# A nanobody against a non-specific lipid-transfer protein, one trial at a time

The surface this nanobody covered on its target, a non-specific lipid-transfer protein from rosids, was mostly helical. It ran along a stretch with an acidic residue near one end and several hydrophobic side chains further on, and took in a separate helix and the loop that followed it.

Target sequence: MGRSGKAKVGLMMLLLTVSMLLPRHRVGAAITCEQVTYLLIPCISYGVFGGTVAPSCCTGIKTLDAAAKTTEDRRKKCNCIKEGAAKIPGLNYDRVNEIPAKCGTTCPYKVTPDVDCSKVN

Starting nanobody: QVQLVESGGGLVQPGGSLRLSCAASGRTFGSRFIHMMAWFRQAPGQGLEAVATINPASGEAYYADSVKGRFTISRDNSKNTLYLQMNSLRAEDTAVYYCAALIGLFRLSAYWGQGTLVTVSS

The two are predicted to dock like this:
């Protein structure tokens, strides 16, 4: 834990890490729905049209998976995907669930309108 | 808070061409916060069909199989305007065409236009 003025040098509060000894609490998950949306927008075309999964979609998924380091992060990711997918007209959930395998990764849950993200570990 | 307005629809003969426009106005926070733009259509008695999407940041475009090679989606980020160039039109392209956009700085929101009718008929 540093003094408040020195903690902002490199990083910014946004990226915190900040695990010091004043209250060293994480305020919420490290992942935000804005981040999830930004990284996964390239995946929308496959979910809507099919065809080929864009390379940038696969990059976004892998970046997001690497950023989701705790159970809380993975639950936040799940909730963000659930909420974002519901806003995309014409999205085919079966296609969405094909994407992890097509990108060479796995997802331990299916994305559905009613997925229970509290059960994600 | 964001409005999408389509224009350019009308009556055209088979084999003809039309160019649809979709202008975004209101609080878009600038073009970089428009994460995806798309055209959808609904033919009489049919469900909504996705026609084309574009990622404004990368310029990547995707098309339904039924329109590949005939339709081109494009955008002018300086005007926040989306275009659909429709060539070699067929009777089955008759539909109301809707513009949609995913826009947001902190929260993602979907916005829809009111639609423009395209009729392909002799």
């Amino acid at each position: 834990m540093g003094r408040s003025g020195k903690a902002k040098v490199g990083l910014m509060m946004l990226l915190l890490t900040v695990s010091m000894l004043l209250p060293r609490h994480r305020v919420g998950a490290a992942i935000t729905c804005e981040q999830v949306t930004y990284l996964l927008i390239p995946c929308i075309s496959y979910g809507v049209f099919g065809g080929t999964v864009a390379p940038s979609c696969c990059t976004g998924i892998k970046t997001l998976d690497a950023a989701a380091k705790t159970t809380e992060d993975r639950r936040k990711k799940c909730n963000c995907i659930k909420e974002g997918a519901a806003k995309i007209p014409g999205l085919n959930y079966d296609r969405v669930n094909e994407i992890p395998a097509k990108c060479g990764t796995t997802c331990p849950y299916k994305v559905t309108p009613d997925v229970d993200c509290s059960k994600v570990n | 808070q964001v409005q999408l307005v389509e224009s350019g629809g009308g009556l055209v003969q088979p084999g003809g061409s039309l160019r649809l426009s979709c202008a975004a106005s209101g609080r878009t926070f600038g073009s970089r916060f428009i994460h995806m733009m798309a055209w959808f259509r609904q033919a009489p008695g049919q469900g909504l069909e996705a026609v084309a999407t574009i990622n404004p940041a990368s310029g990547e475009a995707y098309y339904a199989d039924s329109v590949k090679g005939r339709f081109t989606i494009s955008r002018d980020n300086s005007k926040n305007t989306l275009y659909l160039q429709m060539n070699s039109l067929r009777a089955e392209d008759t539909a109301v065409y809707y513009c949609a956009a995913l826009i947001g700085l902190f929260r993602l929101s979907a916005y829809w236009g009111q639609g423009t009718l395209v009729t392909v008929s002799s």

Nothing here was measured: the structures were predicted, and every outcome was inferred from them. Numbering is sequential along each chain and follows no antibody scheme. Each trial was built on, and compared with, the best design up to that point, called the reference.

## CDR1 at the target's I44

Trial 1 changed M to V at position 36 in CDR1, where the methionine had rested against the target's I44. Predicted binding was weaker, and the methionine stayed. The variant could not be placed reliably on the target, so there were no new contacts to interpret. A short, branched valine may have lacked the reach of a flexible methionine.

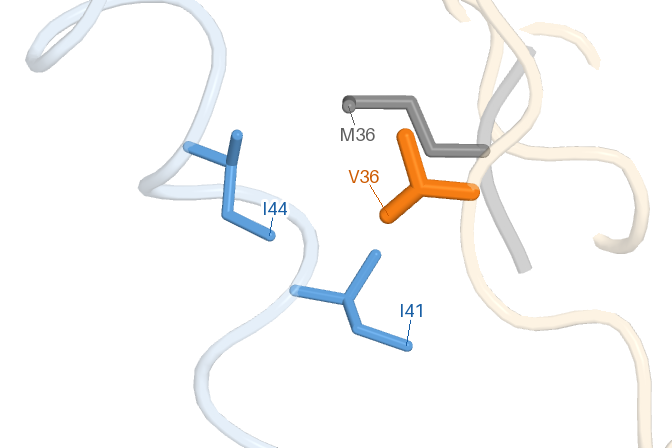
M to V at position 36 beside the target's I41 and I44, with the old side chain gray, the new one orange and target residues blue. The close-ups each come from a single predicted structure, whose polar contacts are dashed; only those that persist from model to model count as bonds in the text.

## CDR3 at the target's K87 and P89

Trial 2 made two CDR3 mutations, S to E at position 109 and A to T at position 110. The serine had no consistent partner, and the alanine only grazed the target's K87. The pair was expected to enhance affinity, and both entered the reference.

The binder's E109 formed a salt bridge with the target's K87, while T110 hydrogen-bonded to that lysine's backbone and lay against the target's P89. Elsewhere, the binder's L105 gained contact with the target's E34, and the binder's L108 lost its backbone hydrogen bond to K87. Glutamate complements a lysine's charge, and threonine offers both a hydroxyl and a methyl group, so either mutation or both could have been responsible.

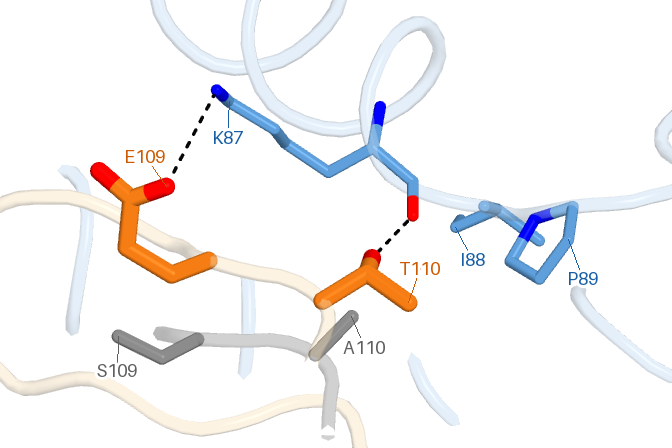
S to E at position 109 and A to T at position 110, with the target's K87, I88 and P89.

## CDR2 and CDR3 along the target's helical stretch

Trial 3 changed A to R at position 57 in CDR2, where the alanine had made no lasting contact. The variant outperformed the reference in silico and replaced it. The arginine lay against the target's Y38, and CDR1 engaged the same tyrosine through a backbone hydrogen bond from R32 and packing by H35. Arginine's length and flat end probably let it reach an aromatic ring that alanine could not.

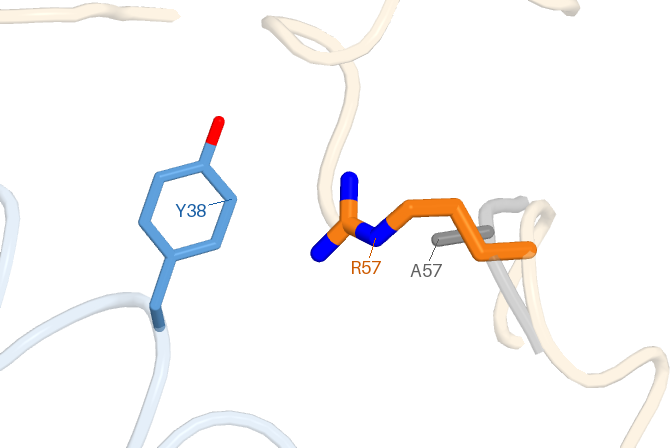
A to R at position 57, with the target's Y38.

In trial 4 the mutation was F to G at position 106, a CDR3 site with no regular partner on the target. Predicted binding was improved, and the glycine was carried forward. It only brushed the target's C33 and E34, which hardly explained the gain. Removing a bulky, unengaged ring may have let the loop settle more comfortably.

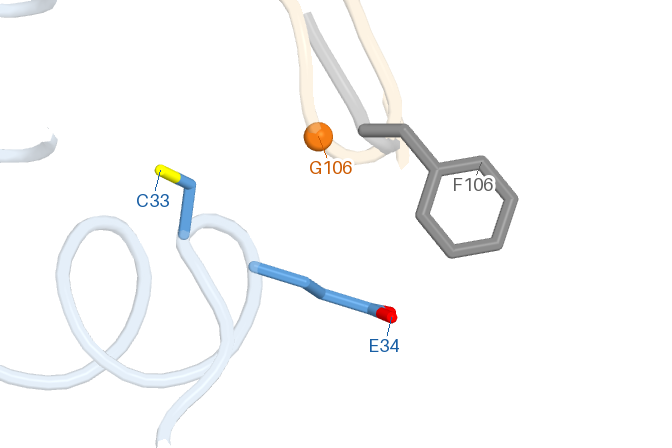
F to G at position 106, with the target's C33 and E34.

Trial 5 combined Y to E at position 62 in CDR2 with G to S at position 106. The tyrosine had leaned on the target's S45 and F49, and the glycine had skimmed its C33 and E34. This combination underperformed in silico and was dropped.

Both new residues kept their predecessors' contacts, but the binder's R57 came away from the target's Y38. A charged carboxylate may have been a poor neighbour for the hydrophobic F49, or serine may have restricted the loop. The trial did not separate these possibilities.

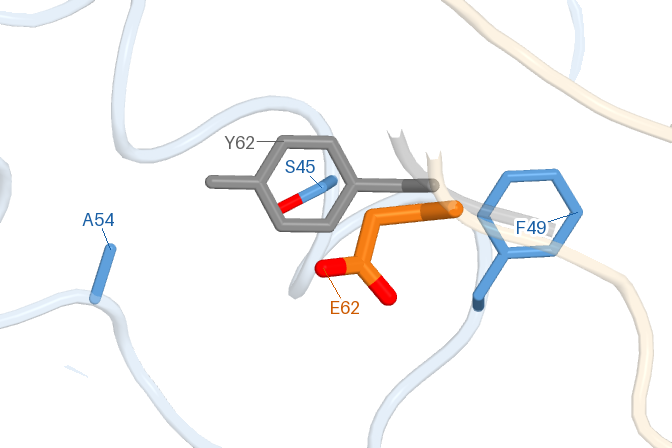
Y to E at position 62, with the target's S45, F49 and A54.

## CDR3 between the target's E34 and K87

Trial 6 changed L to Y at position 105 and T to V at position 110. The leucine had sat against the target's E34, while the threonine had hydrogen-bonded to the target's K87 backbone and touched P89. Predicted binding was much weaker, and neither mutation was kept.

The tyrosine made only marginal contact with E34, as did the valine with K87. The binder's E109 lost its salt bridge, and its L102 and L108 stopped packing against K87, although L102 picked up the target's I88 and L108 regained a backbone hydrogen bond to K87. Valine resembles threonine in shape but lacks the hydroxyl, so losing that anchor plausibly unsettled the area. The larger residue at position 105 could also have contributed.

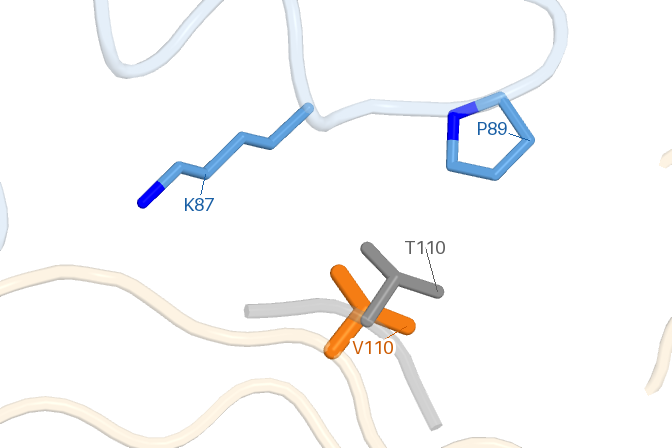
T to V at position 110, with the target's K87 and P89.

Trial 7 introduced L to Y at position 102 and L to T at position 108. Both leucines had pressed against the target's K87, and the second also met its T37. The pair was predicted to be severely damaging, so the leucines remained. No dependable bound arrangement emerged. Leucine suits the hydrocarbon stem of a lysine, and enlarging one leucine while making the other shorter and more polar may have spoiled that fit.

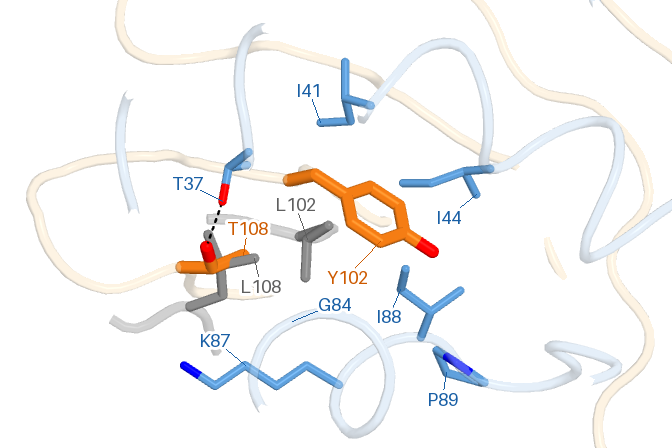
L to Y at position 102 and L to T at position 108, with target residues including T37, I41, K87 and P89.

Trial 8 changed G to N at position 104, where the glycine had no persistent target contact. This was expected to reduce affinity sharply, and the reference stood. The asparagine just reached the target's E34, while the binder's L102 and L105 lost their packing against the target's K87 and E34, respectively. Glycine probably allowed a backbone shape or close approach that asparagine disturbed.

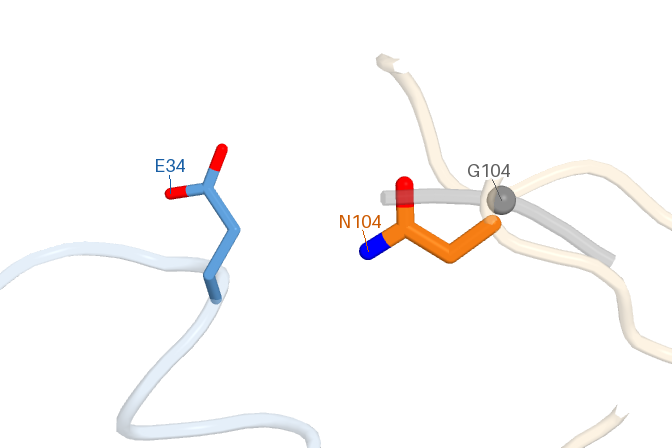
G to N at position 104, with the target's E34.

## The target's helical face from E34 to F49

Trial 9 changed H to E at position 35 in CDR1, where the histidine had lain across the target's T37 and I41. Predicted binding was greatly reduced, and the histidine was retained. The glutamate held I41 but not T37, and the binder's L108 gained contact with the target's G84. A salt bridge that the binder's R32 had by then formed with the target's E34 disappeared. A carboxylate likely suited this largely nonpolar spot less well than a ring did, especially with the acidic E34 nearby.

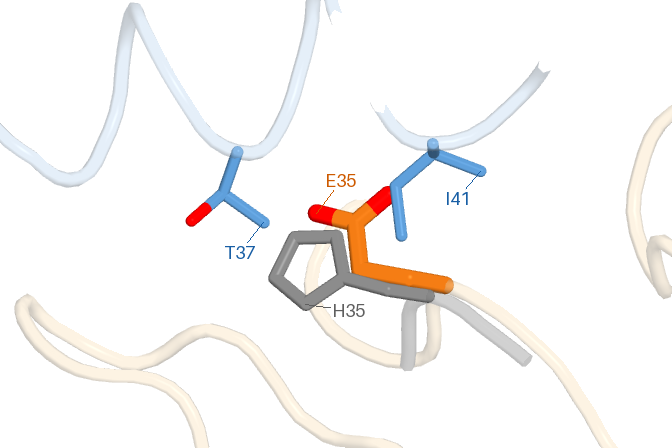
H to E at position 35, with the target's T37 and I41.

Trial 10 paired Y to G at position 62 with L to A at position 105. The tyrosine had covered the target's S45 and F49, and the leucine had contacted its E34. Predicted binding was stronger, and this variant became the reference.

Both small residues kept only a light touch on the old partners, so the contacts did not account for the result. Less bulk may have eased the fit of the surrounding interface, but neither mutation was tested alone.

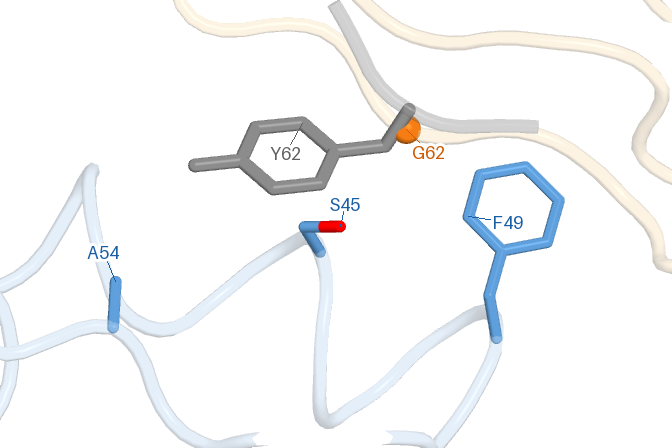
Y to G at position 62, with the target's S45, F49 and A54.

## CDR1 and CDR3 around the target's E34 and T37

Trial 11 brought together F to S at position 29 in CDR1 and G to N at position 104. Neither original residue had a stable target contact. The variant underperformed by a wide margin in silico and was discarded. The serine remained unengaged, and the asparagine grazed the target's E34. The binder lost R32's salt bridge, along with the packing of L102 and L108 against the target's K87 and T37, respectively. Given trial 8, the asparagine was the likelier cause.

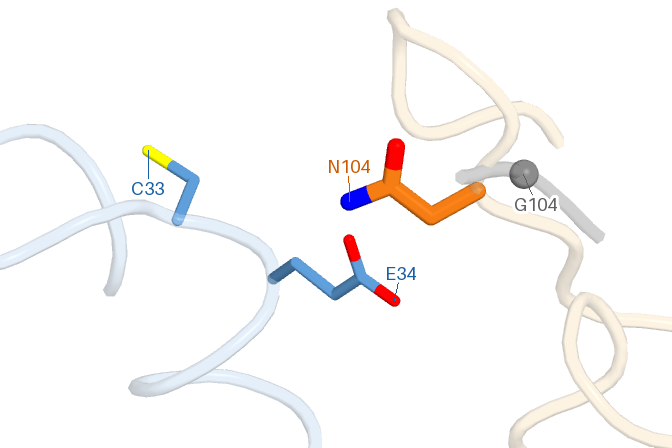
G to N at position 104, with the target's C33 and E34.

Trial 12 applied G to N at position 104 alone to the same reference, whose glycine had no steady partner. Predicted binding was again far weaker, and the glycine stayed. The asparagine brushed the target's E34 and T37, while the binder's L102 and T110 slipped from the target's K87 and P89, respectively. Losses at other CDR3 positions suggested a shift in how the loop sat.

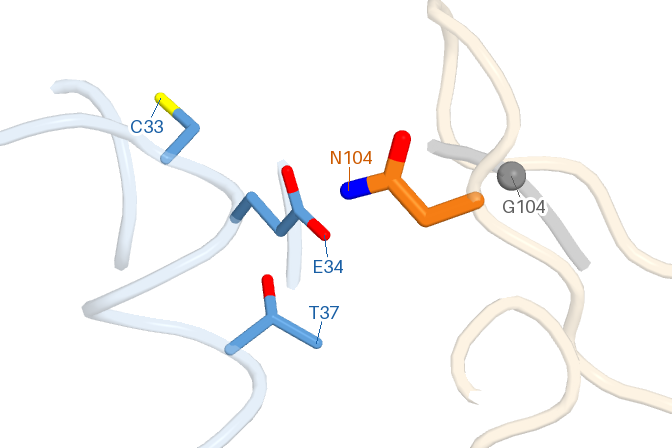
G to N at position 104, with the target's C33, E34 and T37.

Trial 13 combined H to E at position 35 with G to N at position 104. The histidine had rested on the target's T37 and I41, while the glycine had no settled contact. Together they were expected to reduce affinity greatly, and neither was adopted.

The glutamate kept I41, the asparagine now packed against the target's E34 and T37, and the binder's L108 reached the target's G84. However, the binder lost R32's salt bridge and L102's contact with the target's K87. The added contacts apparently did not make up for what was disrupted.

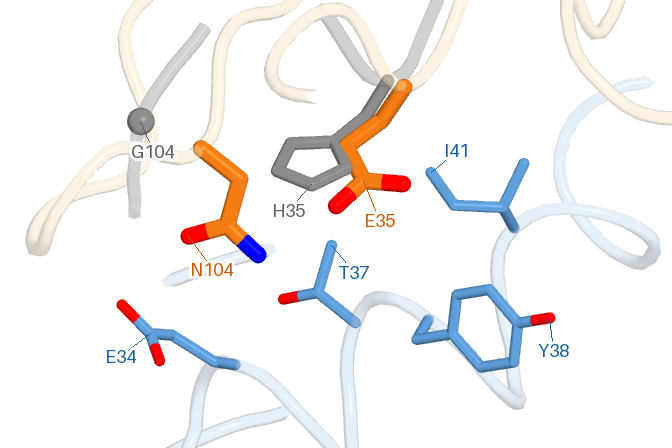
H to E at position 35 and G to N at position 104, with the target's E34, T37, Y38 and I41.

Trial 14 made only H to E at position 35, replacing the ring that lay on the target's T37 and I41. It was predicted to be highly damaging and was not kept. This time the glutamate preserved both contacts, yet the binder's R32 and L102 lost their interactions with the target's E34 and K87. The chemistry of the side chain therefore seemed to matter more than simply reaching T37.

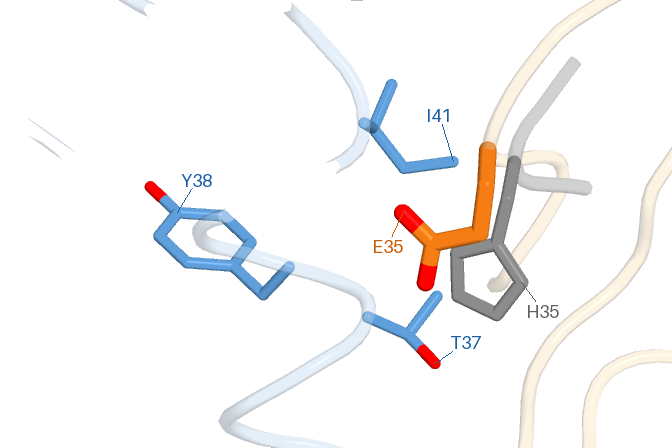
H to E at position 35, with the target's T37, Y38 and I41.

Trial 15 isolated F to S at position 29, where the phenylalanine had no consistent target contact. Predicted binding was essentially unchanged, and the reference kept its phenylalanine. The serine found no partner either, which fitted a site outside the interface and supported blaming the asparagine in trial 11.

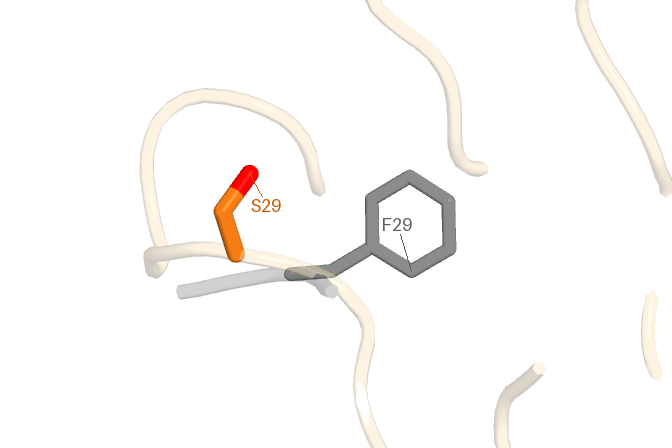
F to S at position 29, with no target residue close enough to be drawn.

## CDR2 and the other loops on the helical face

Trial 16 joined H to E at position 35 with E to D at position 60 in CDR2. The histidine had contacted the target's T37 and I41, and the original glutamate had lightly touched its P42, A54 and S56. Predicted binding was strongly reduced, leaving the reference in place.

The binder's E35 retained both partners, its D60 skimmed only A54 and S56, and its L102 came off the target's K87. The mutation at position 35 could have explained this alone, so the effect of the aspartate remained unknown. The binder's R32 salt bridge was not among the losses, suggesting that breaking it was not the whole problem with E35.

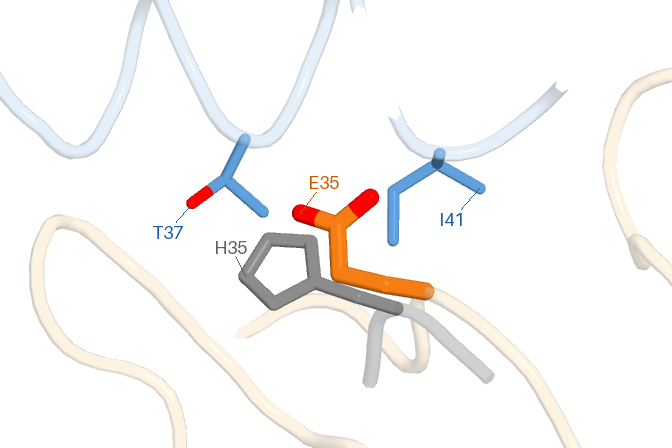
H to E at position 35, with the target's T37 and I41.

Trial 17 changed G to Y at position 62 and G to N at position 104. The first glycine had faintly touched the target's S45 and F49, and the second had no regular partner. In silico, the variant underperformed heavily and was set aside. The tyrosine restored packing against S45 and F49, while the asparagine grazed the target's E34 and T37. As in every variant carrying N104, the binder's L102 lost its hold on the target's K87, making the asparagine the probable cause.

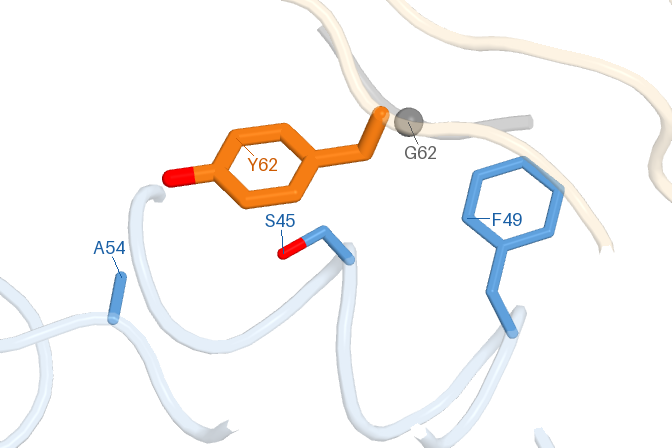
G to Y at position 62, with the target's S45, F49 and A54.

## The whole interface

The best design overall came from trial 10, and its predicted binding was far stronger than that of the starting nanobody. It carried A to R at position 57, Y to G at position 62, L to A at position 105, F to G at position 106, S to E at position 109 and A to T at position 110. Its interface was modelled with confidence.

Final nanobody: QVQLVESGGGLVQPGGSLRLSCAASGRTFGSRFIHMMAWFRQAPGQGLEAVATINPRSGEAGYADSVKGRFTISRDNSKNTLYLQMNSLRAEDTAVYYCAALIGAGRLETYWGQGTLVTVSS

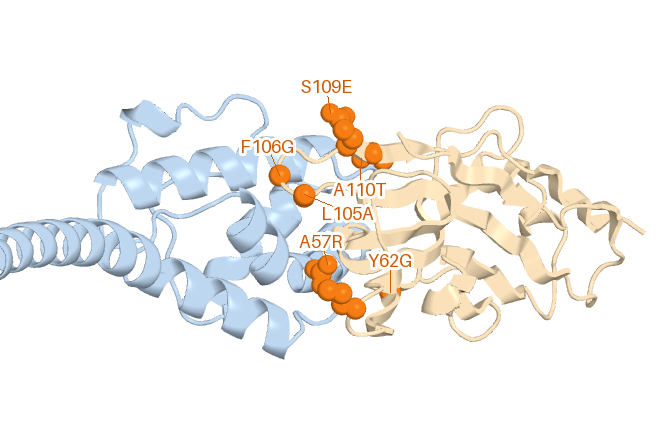
The final complex, with the target pale blue, the binder pale orange and the side chains that differ from the start as orange spheres.

The predictions favored a binder that surrounded the target's K87 with complementary chemistry: leucines at positions 102 and 108 for packing, an acidic residue at 109 for the charge, and threonine at 110 for the backbone hydrogen bond. That threonine also joined the binder's framework aromatics F40 and W112 against the target's P89.

Along the helical face, they favored histidine at position 35 over the target's T37 and I41, methionine at 36 against its I44, and arginine at 57 against its Y38. The binder's R32 paired with the target's E34, its N55 met the target's I41, and its A50, T53 and A64 gathered around the target's F49, although these binder positions were never varied.

Small residues were favored at the margins, with direct evidence for glycine at 104 and 106 and joint evidence for glycine at 62 and alanine at 105. The predictions argued most clearly against glutamate at 35 and asparagine at 104, and also against valine at 36 and the paired mutations that replaced the residues holding the target's K87.